User: The target is peptidylprolyl isomerase: MSAPATTQIEILQEGSGARPNVGDLVTIHYTGTLENGKKFDSSRDRGKPFQCTIGVGQVIKGWDTAIPQLTVGSRSKLTIPGHEAYGPRGFPGLIPPNATLIFDVELLGVN

The starting binder is a nanobody, numbered sequentially along its chain: QVQLVETGGGLVQPGGSLRLSCTASGFPLSNWAMNWVRQAPGKGLEWLSGIGKLLQIEYYADSVKGRFTISRDNAKNTLYLQMNSLQPDDTAVYFCAKGIYAQYDGSFNDSGFDYWGQGTQVTVSS

Computed backbone of the complex, before any changes:
Amino acid sequence: MSAPATTQIEILQEGSGARPNVGDLVTIHYTGTLENGKKFDSSRDRGKPFQCTIGVGQVIKGWDTAIPQLTVGSRSKLTIPGHEAYGPRGFPGLIPPNATLIFDVELLGVN
Amino acid sequence: QVQLVETGGGLVQPGGSLRLSCTASGFPLSNWAMNWVRQAPGKGLEWLSGIGKLLQIEYYADSVKGRFTISRDNAKNTLYLQMNSLQPDDTAVYFCAKGIYAQYDGSFNDSGFDYWGQGTQVTVSS
């Protein structure tokens, strides 16, 4: 079985700050890879953190469920099954259909 | 309150072009995944194109790839669909929709869309 039923969180480094609530603005550095290790996106390559309102459908379901469980200052590995990411359509040329996505996530701040 | 209003539909000859607009109020378009969906007479909903928040790239159904272009103007809070090389099969009501498009079981599923516009009619006919 190559995909989990739901998004899995592995804490690589625990933070000491608050956890986001649904509706909070979060500031995140991330690197996204496919299961074979191929990078498809990274805020670190852009040199600029990503911001979104968490828990409200601005981002994929796997982020909305996992990010509120993290603390500010933490670094985590998220393993997100396709149905909590981009589903059967994927992004042709970038993310295959039903792909499980791996995100290395650093939660930098919560407003 | 959230509202989406589509405009720009009309009658066009085969091979023609049309640009649809979807103006949002109550939320900034730049913060959300946005989509174009259509419904031909007597048919189900067909997802056409989207642009995401996390992956900020444009994505297209095979049926419209190369002919349609999604874009947005954040200052005007407006989403666009440029439609070129229109054919009679493109005749439909066109909607914009807010949310992340995903198909869990291989079928169209609009459960991820929070809000829909009322639609604008596009008719491609001689």
């Amino acid at each position: 079985m190559s995909a989990p039923a739901t998004t899995q969180i592995e804490i690589l480094q625990e933070g000491s700050g608050a956890r986001p609530n649904v509706g909070d603005l979060v500031t995140i550095h991330y690197t996204g890879t496919l299961e074979n290790g191929k990078k498809f996106d990274s805020s670190r390559d852009r040199g600029k953190p990503f911001q979104c309102t968490i828990g409200v459908g601005q981002v994929i379901k796997g982020w909305d469920t996992a990010i509120p469980q993290l603390t500010v200052g933490s670094r985590s590995k998220l393993t997100i099954p396709g149905h909590e990411a981009y589903g059967p359509r994927g992004f042709p040329g970038l993310i295959p259909p039903n792909a499980t996505l791996i995100f290395d996530v650093e939660l930098l701040g919560v407003n | 309150q959230v509202q989406l209003v589509e405009t720009g539909g009309g009658l066009v000859q085969p091979g023609g072009s049309l640009r649809l607009s979807c103006t949002a109020s109550g939320f900034p378009l730049s913060n959300w995944a946005m989509n174009w969906v259509r419904q031909a007479p007597g048919k189900g909903l067909e997802w056409l194109s989207g642009i995401g928040k996390l992956l900020q790239i444009e994505y297209y159904a095979d049926s419209v790839k190369g002919r349609f272009t999604i874009s947005r103007d954040n200052a005007k809070n407006t989403l666009y669909l440029q439609m070129n090389s229109l054919q009679p099969d493109d005749t439909a009501v066109y909607f914009c929709a807010k949310g992340i498009y995903a198909q869990y079981d291989g079928s169209f599923n609009d459960s991820g869309f929070d809000y829909w516009g009322q639609g604008t009619q596009v008719t491609v006919s001689s």

Model: Every structure and binding outcome here is a prediction, not a measurement.

User: Is Y104->L in the binder likely to be harmful to binding?

Model: No, it is likely beneficial. In CDR3, Y104 only grazes the target's P88, and leucine instead brushes the target's R89, while binder Q103 stops resting against that arginine. Such light contacts don't explain the gain. This mutant becomes the parent sequence, the best so far and the base for further swaps.

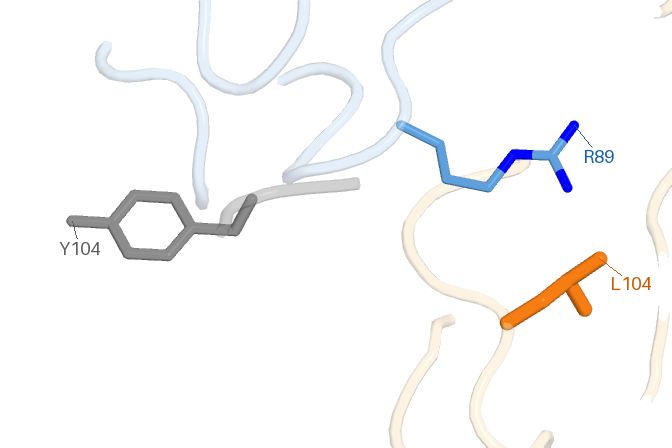
Y104->L beside target R89, with the old side chain gray, the new one orange and the target blue. Only one of the repeated predictions is pictured each time, with dashes for its possible hydrogen bonds; some don't hold up in repeat predictions, and the text doesn't count them.

User: What would you expect from A102->L/Q103->M?

Model: Expect much weaker binding, with no reliable placement of the binder. In the parent sequence, A102 of CDR3 skims target Y86, G87 and P88, and Q103 has no lasting contact. Leucine may be too bulky so close to that target loop, though either swap could be responsible. Neither is kept.

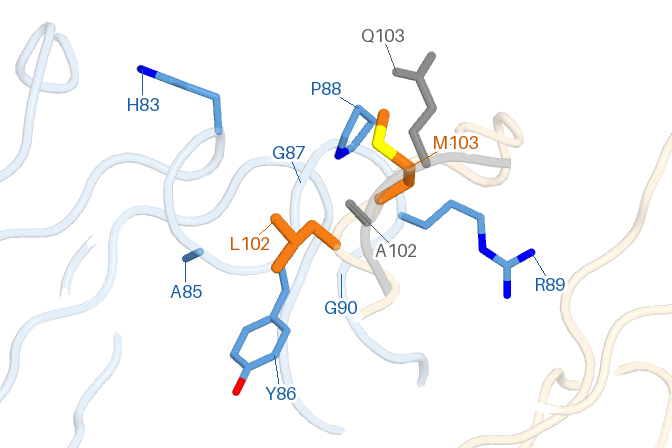
A102->L/Q103->M near target Y86, G87, P88 and R89.

User: Following W32->S/L104->E, how does the binder compare with the parent sequence?

Model: It is predicted to bind far worse, and the parent sequence stays. W32 in CDR1 lies against target V56, G57 and Q58, a surface that serine is probably too small to cover. Glutamate at binder position 104 could in principle pair with target R89, yet the mutant finds no convincing fit.

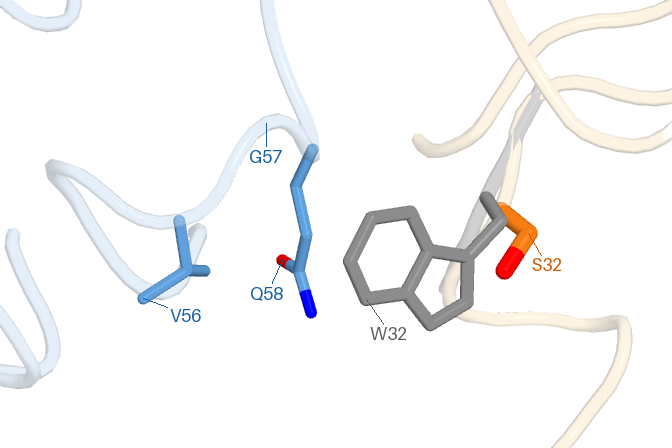
W32->S beside target V56, G57 and Q58.

User: How's binding affected by K53->V/I100->L?

Model: Very negatively in the prediction, so both swaps are dropped. K53 in CDR2 rests on target F50 and C52 and hydrogen-bonds to the backbone of target Q51. I100 in CDR3 meets target V59, I60 and Y86. The mutant's contacts are uncertain, but valine lacks lysine's reach and amino group, and leucine branches differently from isoleucine, so both patches could suffer.

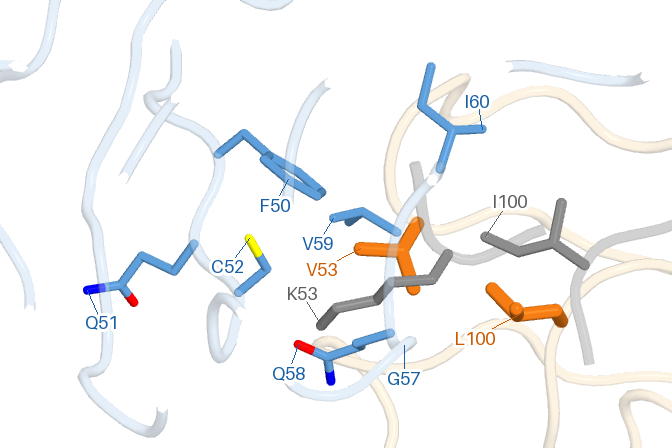
K53->V/I100->L with target F50, Q51, C52, V59 and I60.

User: Would the N31->Q/Y59->R mutant hurt the binder's grip on the target?

Model: Yes, it is expected to weaken binding greatly, and it is set aside. Binder N31 in CDR1 only brushes target Q58, whereas Y59 in CDR2 sits against target F91. Trading that aromatic contact for a charged side chain seems the likelier cause, though there is no trustworthy model of the complex to show it.

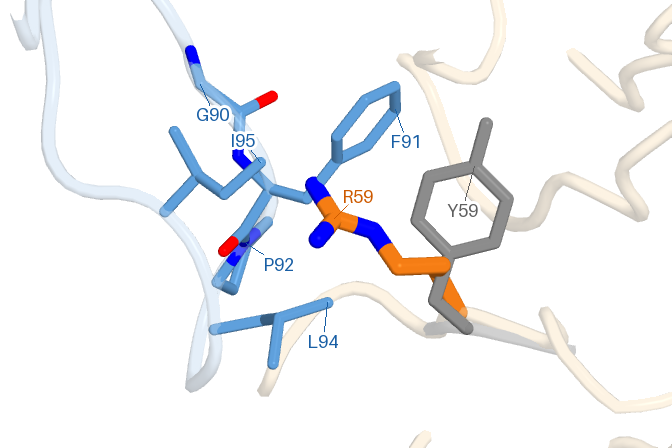
Y59->R near target F91, P92 and L94.

User: Is K53->H/Q103->L likely to be harmful to binding?

Model: Yes, likely very harmful, so the parent sequence stands. The mutant has no clear docking position. Since binder Q103 holds no steady contact, suspicion falls on the histidine, which is shorter and stiffer than lysine and may be unable to lie along target F50 and C52 while reaching the Q51 backbone.

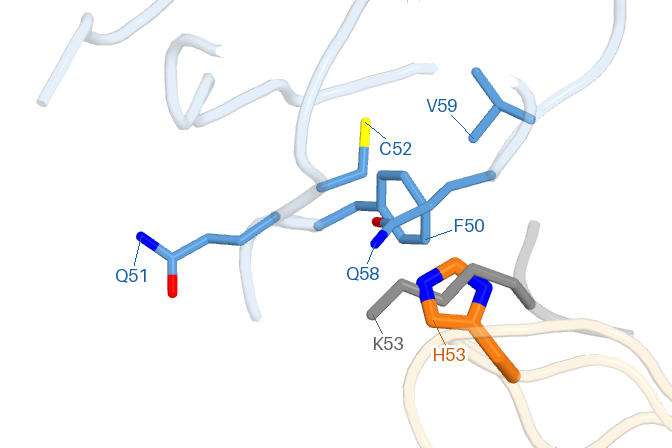
K53->H beside target F50, Q51 and C52.

User: What would you expect if N31->G/W32->Y were applied to the binder?

Model: Expect far weaker binding, and neither swap carries forward. These CDR1 neighbors face the target's V56 to Q58 stretch, with W32 supplying most of the contact, and without them the binder cannot be placed reliably. Glycine may loosen the loop and tyrosine offers a smaller ring, but this pair doesn't separate the two effects.

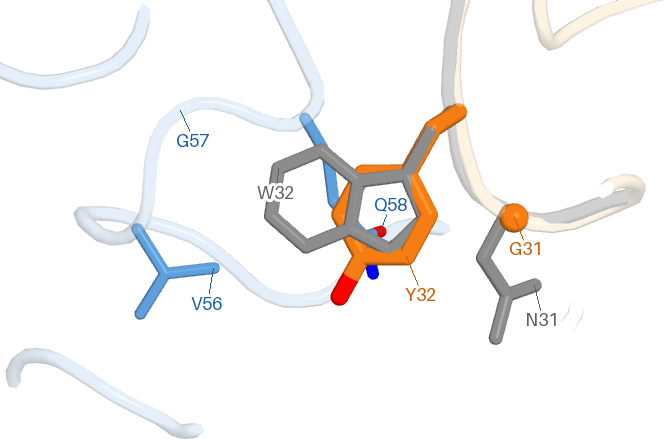
N31->G/W32->Y with target V56, G57 and Q58.

User: After W32->Y/K53->V, how does the binder compare with the parent sequence?

Model: Its computed binding is much worse, so it is discarded. The swaps remove both the tryptophan on target V56, G57 and Q58 and the lysine that bonds to the target's Q51 backbone. No dependable arrangement emerges, perhaps because CDR1 and CDR2 lose support together.

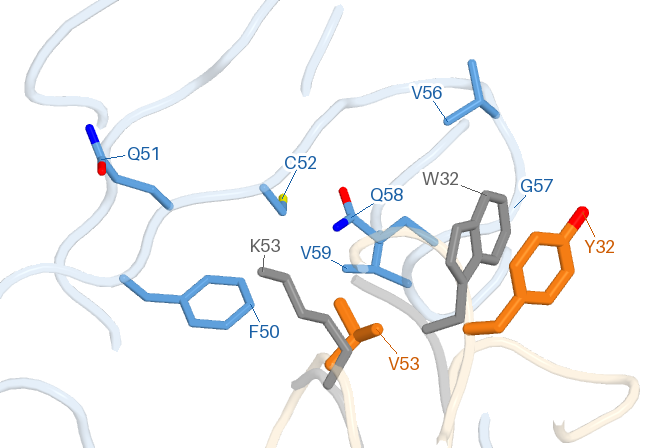
W32->Y/K53->V near target F50, Q51, C52, V56, G57 and Q58.

User: How's binding affected by L55->R/Y59->V?

Model: Negatively, by a wide predicted margin, and the parent sequence is unchanged. L55 in CDR2 nestles among target F40, D41, Y86 and F91, and binder Y59 also leans on F91. The mutant's placement is unresolved. Arginine probably suits this largely aromatic pocket poorly, and valine may fall short of F91.

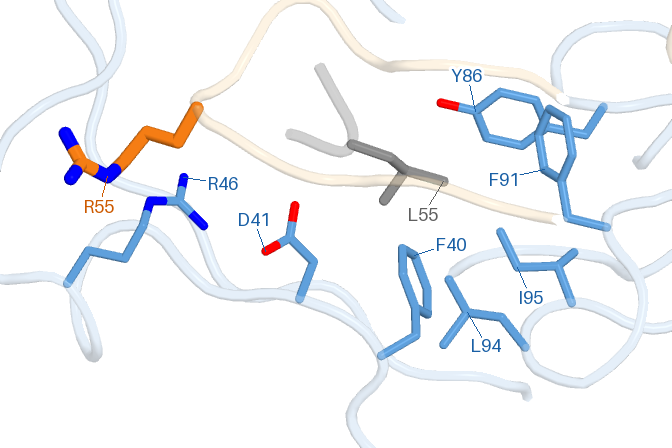
L55->R among target F40, D41, Y86 and F91.

User: Would N31->I/Y101->Q loosen the binder's grip?

Model: Yes, modelled binding falls sharply, and the pair is dropped. Binder N31 makes only glancing contact with target Q58, while Y101 in CDR3 lies against target R89 and hydrogen-bonds to it. One swap removes a polar amide and the other an aromatic ring. With no credible structure for the complex, the cause stays open.

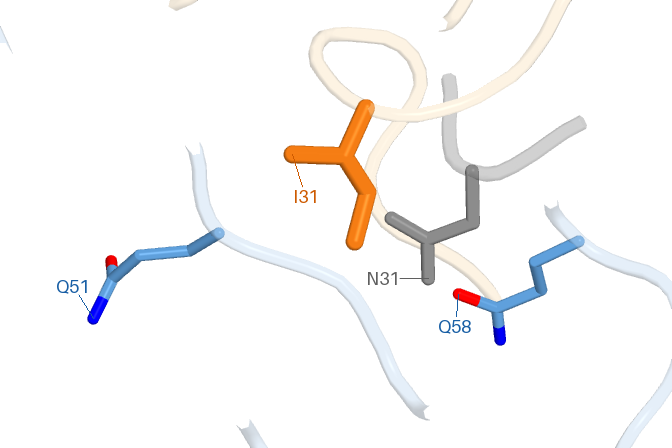
N31->I near target Q51 and Q58.

User: Is W32->Y on its own likely to be harmful?

Model: Yes, likely very harmful, so tryptophan stays. This swap alone leaves the binder without a well-defined position, which could account for the earlier pairs containing it. An aromatic ring is apparently not enough: the target's V56, G57 and Q58 seem to need the broad face of tryptophan, which can lie close to the backbone at a glycine.

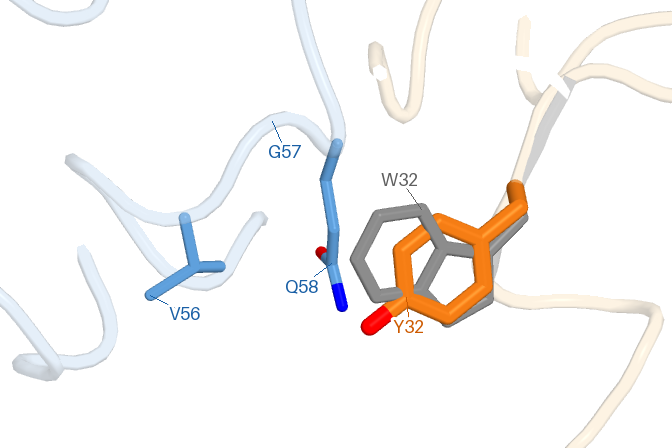
W32->Y beside target V56, G57 and Q58.

User: What would you expect from L55->K/Y101->E?

Model: Expect much weaker binding, and no change to the parent sequence. On paper the charges match, with lysine near target D41 and glutamate near target R89, but no persuasive complex forms in the model. Burying lysine where leucine meets target F40, Y86 and F91 may cost more than a salt bridge returns. The glutamate's share is unknown.

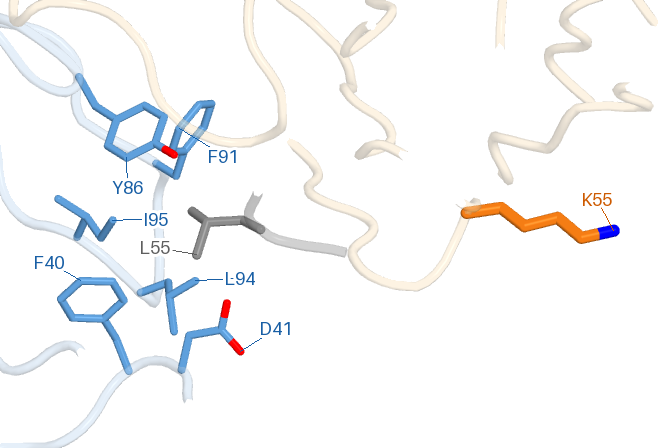
L55->K among target F40, D41, Y86 and F91.

User: Following L55->W, how does the binder compare with the parent sequence?

Model: It is predicted to bind far worse, so leucine is retained. Tryptophan keeps the position hydrophobic, yet the binder no longer docks convincingly. That suggests a limit on size or shape in the pocket lined by target F40, D41, Y86 and F91.

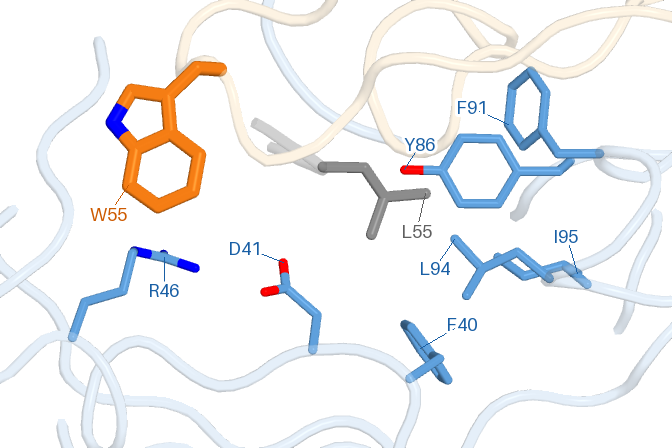
L55->W with target F40, D41, R46, Y86 and F91.

User: How's binding affected by Y59->R alone?

Model: Very negatively, according to the prediction, and the swap is rejected. Tyrosine's ring rests on target F91, and with arginine there the whole binding mode becomes uncertain. A flexible, charged chain is probably a poor partner for that nonpolar surface. This swap would be enough to explain the earlier N31->Q/Y59->R result.

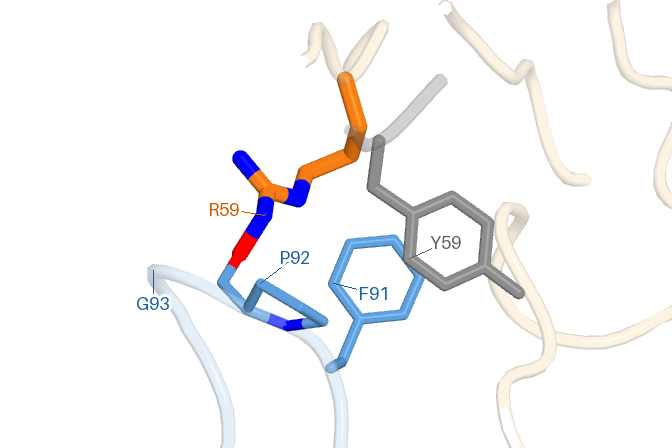
Y59->R beside target F91, P92 and G93.

User: Would the K53->Y mutant hurt the binder's grip?

Model: Yes, it is expected to weaken it severely, so lysine remains. Tyrosine might seem a good neighbor for target F50, but it yields no reliable fit. Together with the valine and histidine pairs, this suggests the site prefers a long, slim chain that can run past target F50 and C52 and donate a hydrogen bond to the Q51 backbone.

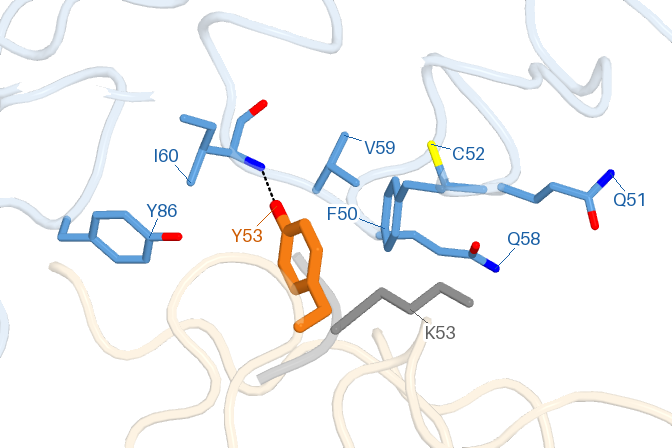
K53->Y near target F50, Q51, C52 and Q58.

User: Is G52->F/Y101->G likely to be harmful to binding?

Model: No, it is likely very beneficial, and this mutant becomes the parent sequence. Binder G52 in CDR2 has no stable contact, whereas phenylalanine presses against target R89 and F91. Binder position 101 gives up its packing and hydrogen bond with R89 and now only grazes it. Removing one ring may make room for the other, though neither swap is seen alone.

Nearby contacts shift too. Binder L54 gains target V59 but loses a backbone hydrogen bond to target Y30, the backbone of binder L55 bonds to target D41, and binder Q56 reaches target R46.

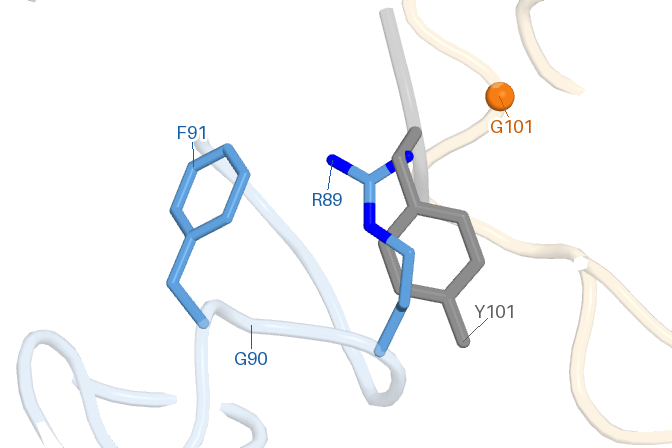
Y101->G beside target R89, G90 and F91.

User: What would you expect if W32->Y/L55->F were applied to this parent sequence?

Model: Expect far weaker binding, so neither swap is adopted. Binder W32 still covers target V56, G57 and Q58, and binder L55 still fills the pocket by target F40, Y86 and F91, while the mutant has no settled position. Phenylalanine may crowd that pocket, but W32->Y is damaging alone in the previous parent sequence and could explain the whole loss.

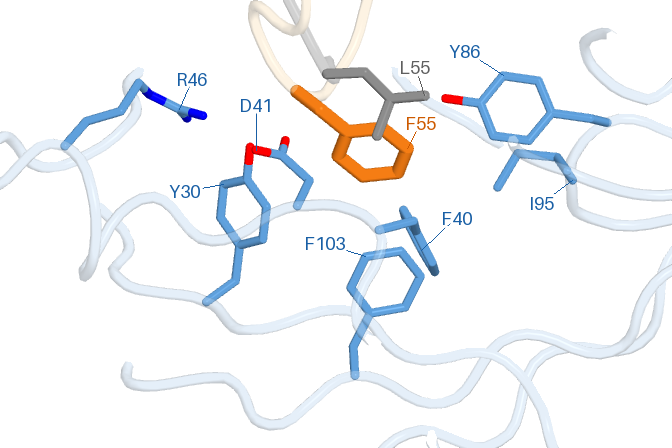
L55->F among target Y30, F40, D41, Y86 and F103.

User: Following L54->Y/Y59->L, how does the binder compare with the parent sequence?

Model: It binds much worse in the model and is not kept. L54 in CDR2 sits among target Y30, F50, V59, I60 and W63, where tyrosine may be too large. Binder Y59 lies on target F91 and P92 and hydrogen-bonds to the P92 backbone, which a leucine side chain cannot do. Either change might explain why no firm placement appears.

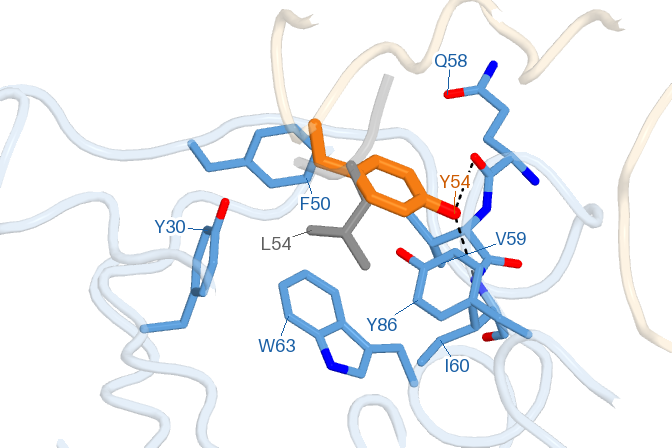
L54->Y among target Y30, F50, V59, I60 and W63.

User: How's binding affected by A33->D/F108->G?

Model: Positively, the prediction says, and both swaps carry forward. Binder A33 in CDR1 has no persistent contact, and aspartate just brushes target Q58. Position 108 in CDR3 makes no steady contact before or after. The contacts don't account for the gain, although a change in loop shape is possible.

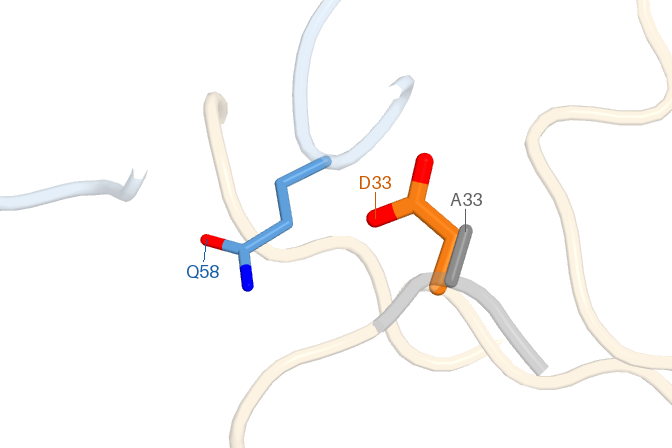
A33->D beside target Q58.

User: Which design is best overall?

Model: The one carrying A33->D/G52->F/Y101->G/Y104->L/F108->G, which has a confidently modelled interface and is predicted to bind far better than the start.

Its sequence is: QVQLVETGGGLVQPGGSLRLSCTASGFPLSNWDMNWVRQAPGKGLEWLSGIFKLLQIEYYADSVKGRFTISRDNAKNTLYLQMNSLQPDDTAVYFCAKGIGAQLDGSGNDSGFDYWGQGTQVTVSS

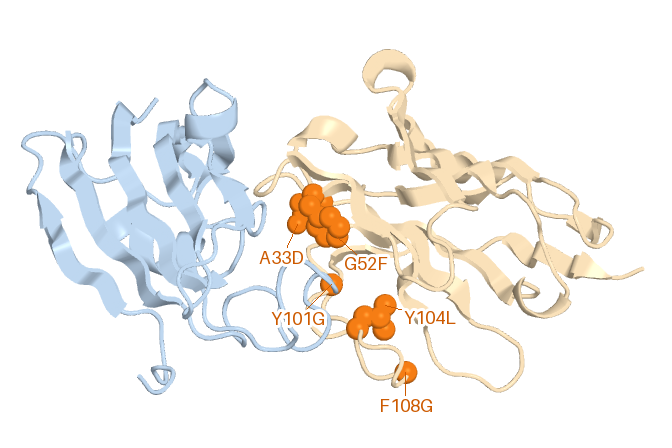
The whole final complex, with the target pale blue, the binder pale orange and the side chains that differ from the start as orange spheres.

User: What does this target want from a binder?

Model: The predictions favor two medium-sized hydrophobic side chains in CDR2: L54 against target Y30, F50, V59, I60 and W63, and L55 against target F40, D41, Y86 and F91. Around them they favor tryptophan at binder position 32 for the target's V56 to Q58 stretch, and a slender lysine at 53 along target F50 and C52.

The target's R89 to L94 loop appears to suit aromatic partners, namely binder Y59 and F52, the latter accompanied by glycine at 101. In the final model, binder I100 and A102 also rest on target Y86 and use their backbones to hydrogen-bond to target R89, while binder Q56 bonds to target R46.

Single swaps argue most clearly against tyrosine at binder position 32 or 53, tryptophan at 55 and arginine at 59. Paired swaps suggest, less firmly, avoiding charge at 55 and extra bulk at 54 or 102. Overall, the predictions favor preserving binder W32, K53, L54, L55 and Y59 and making changes around them.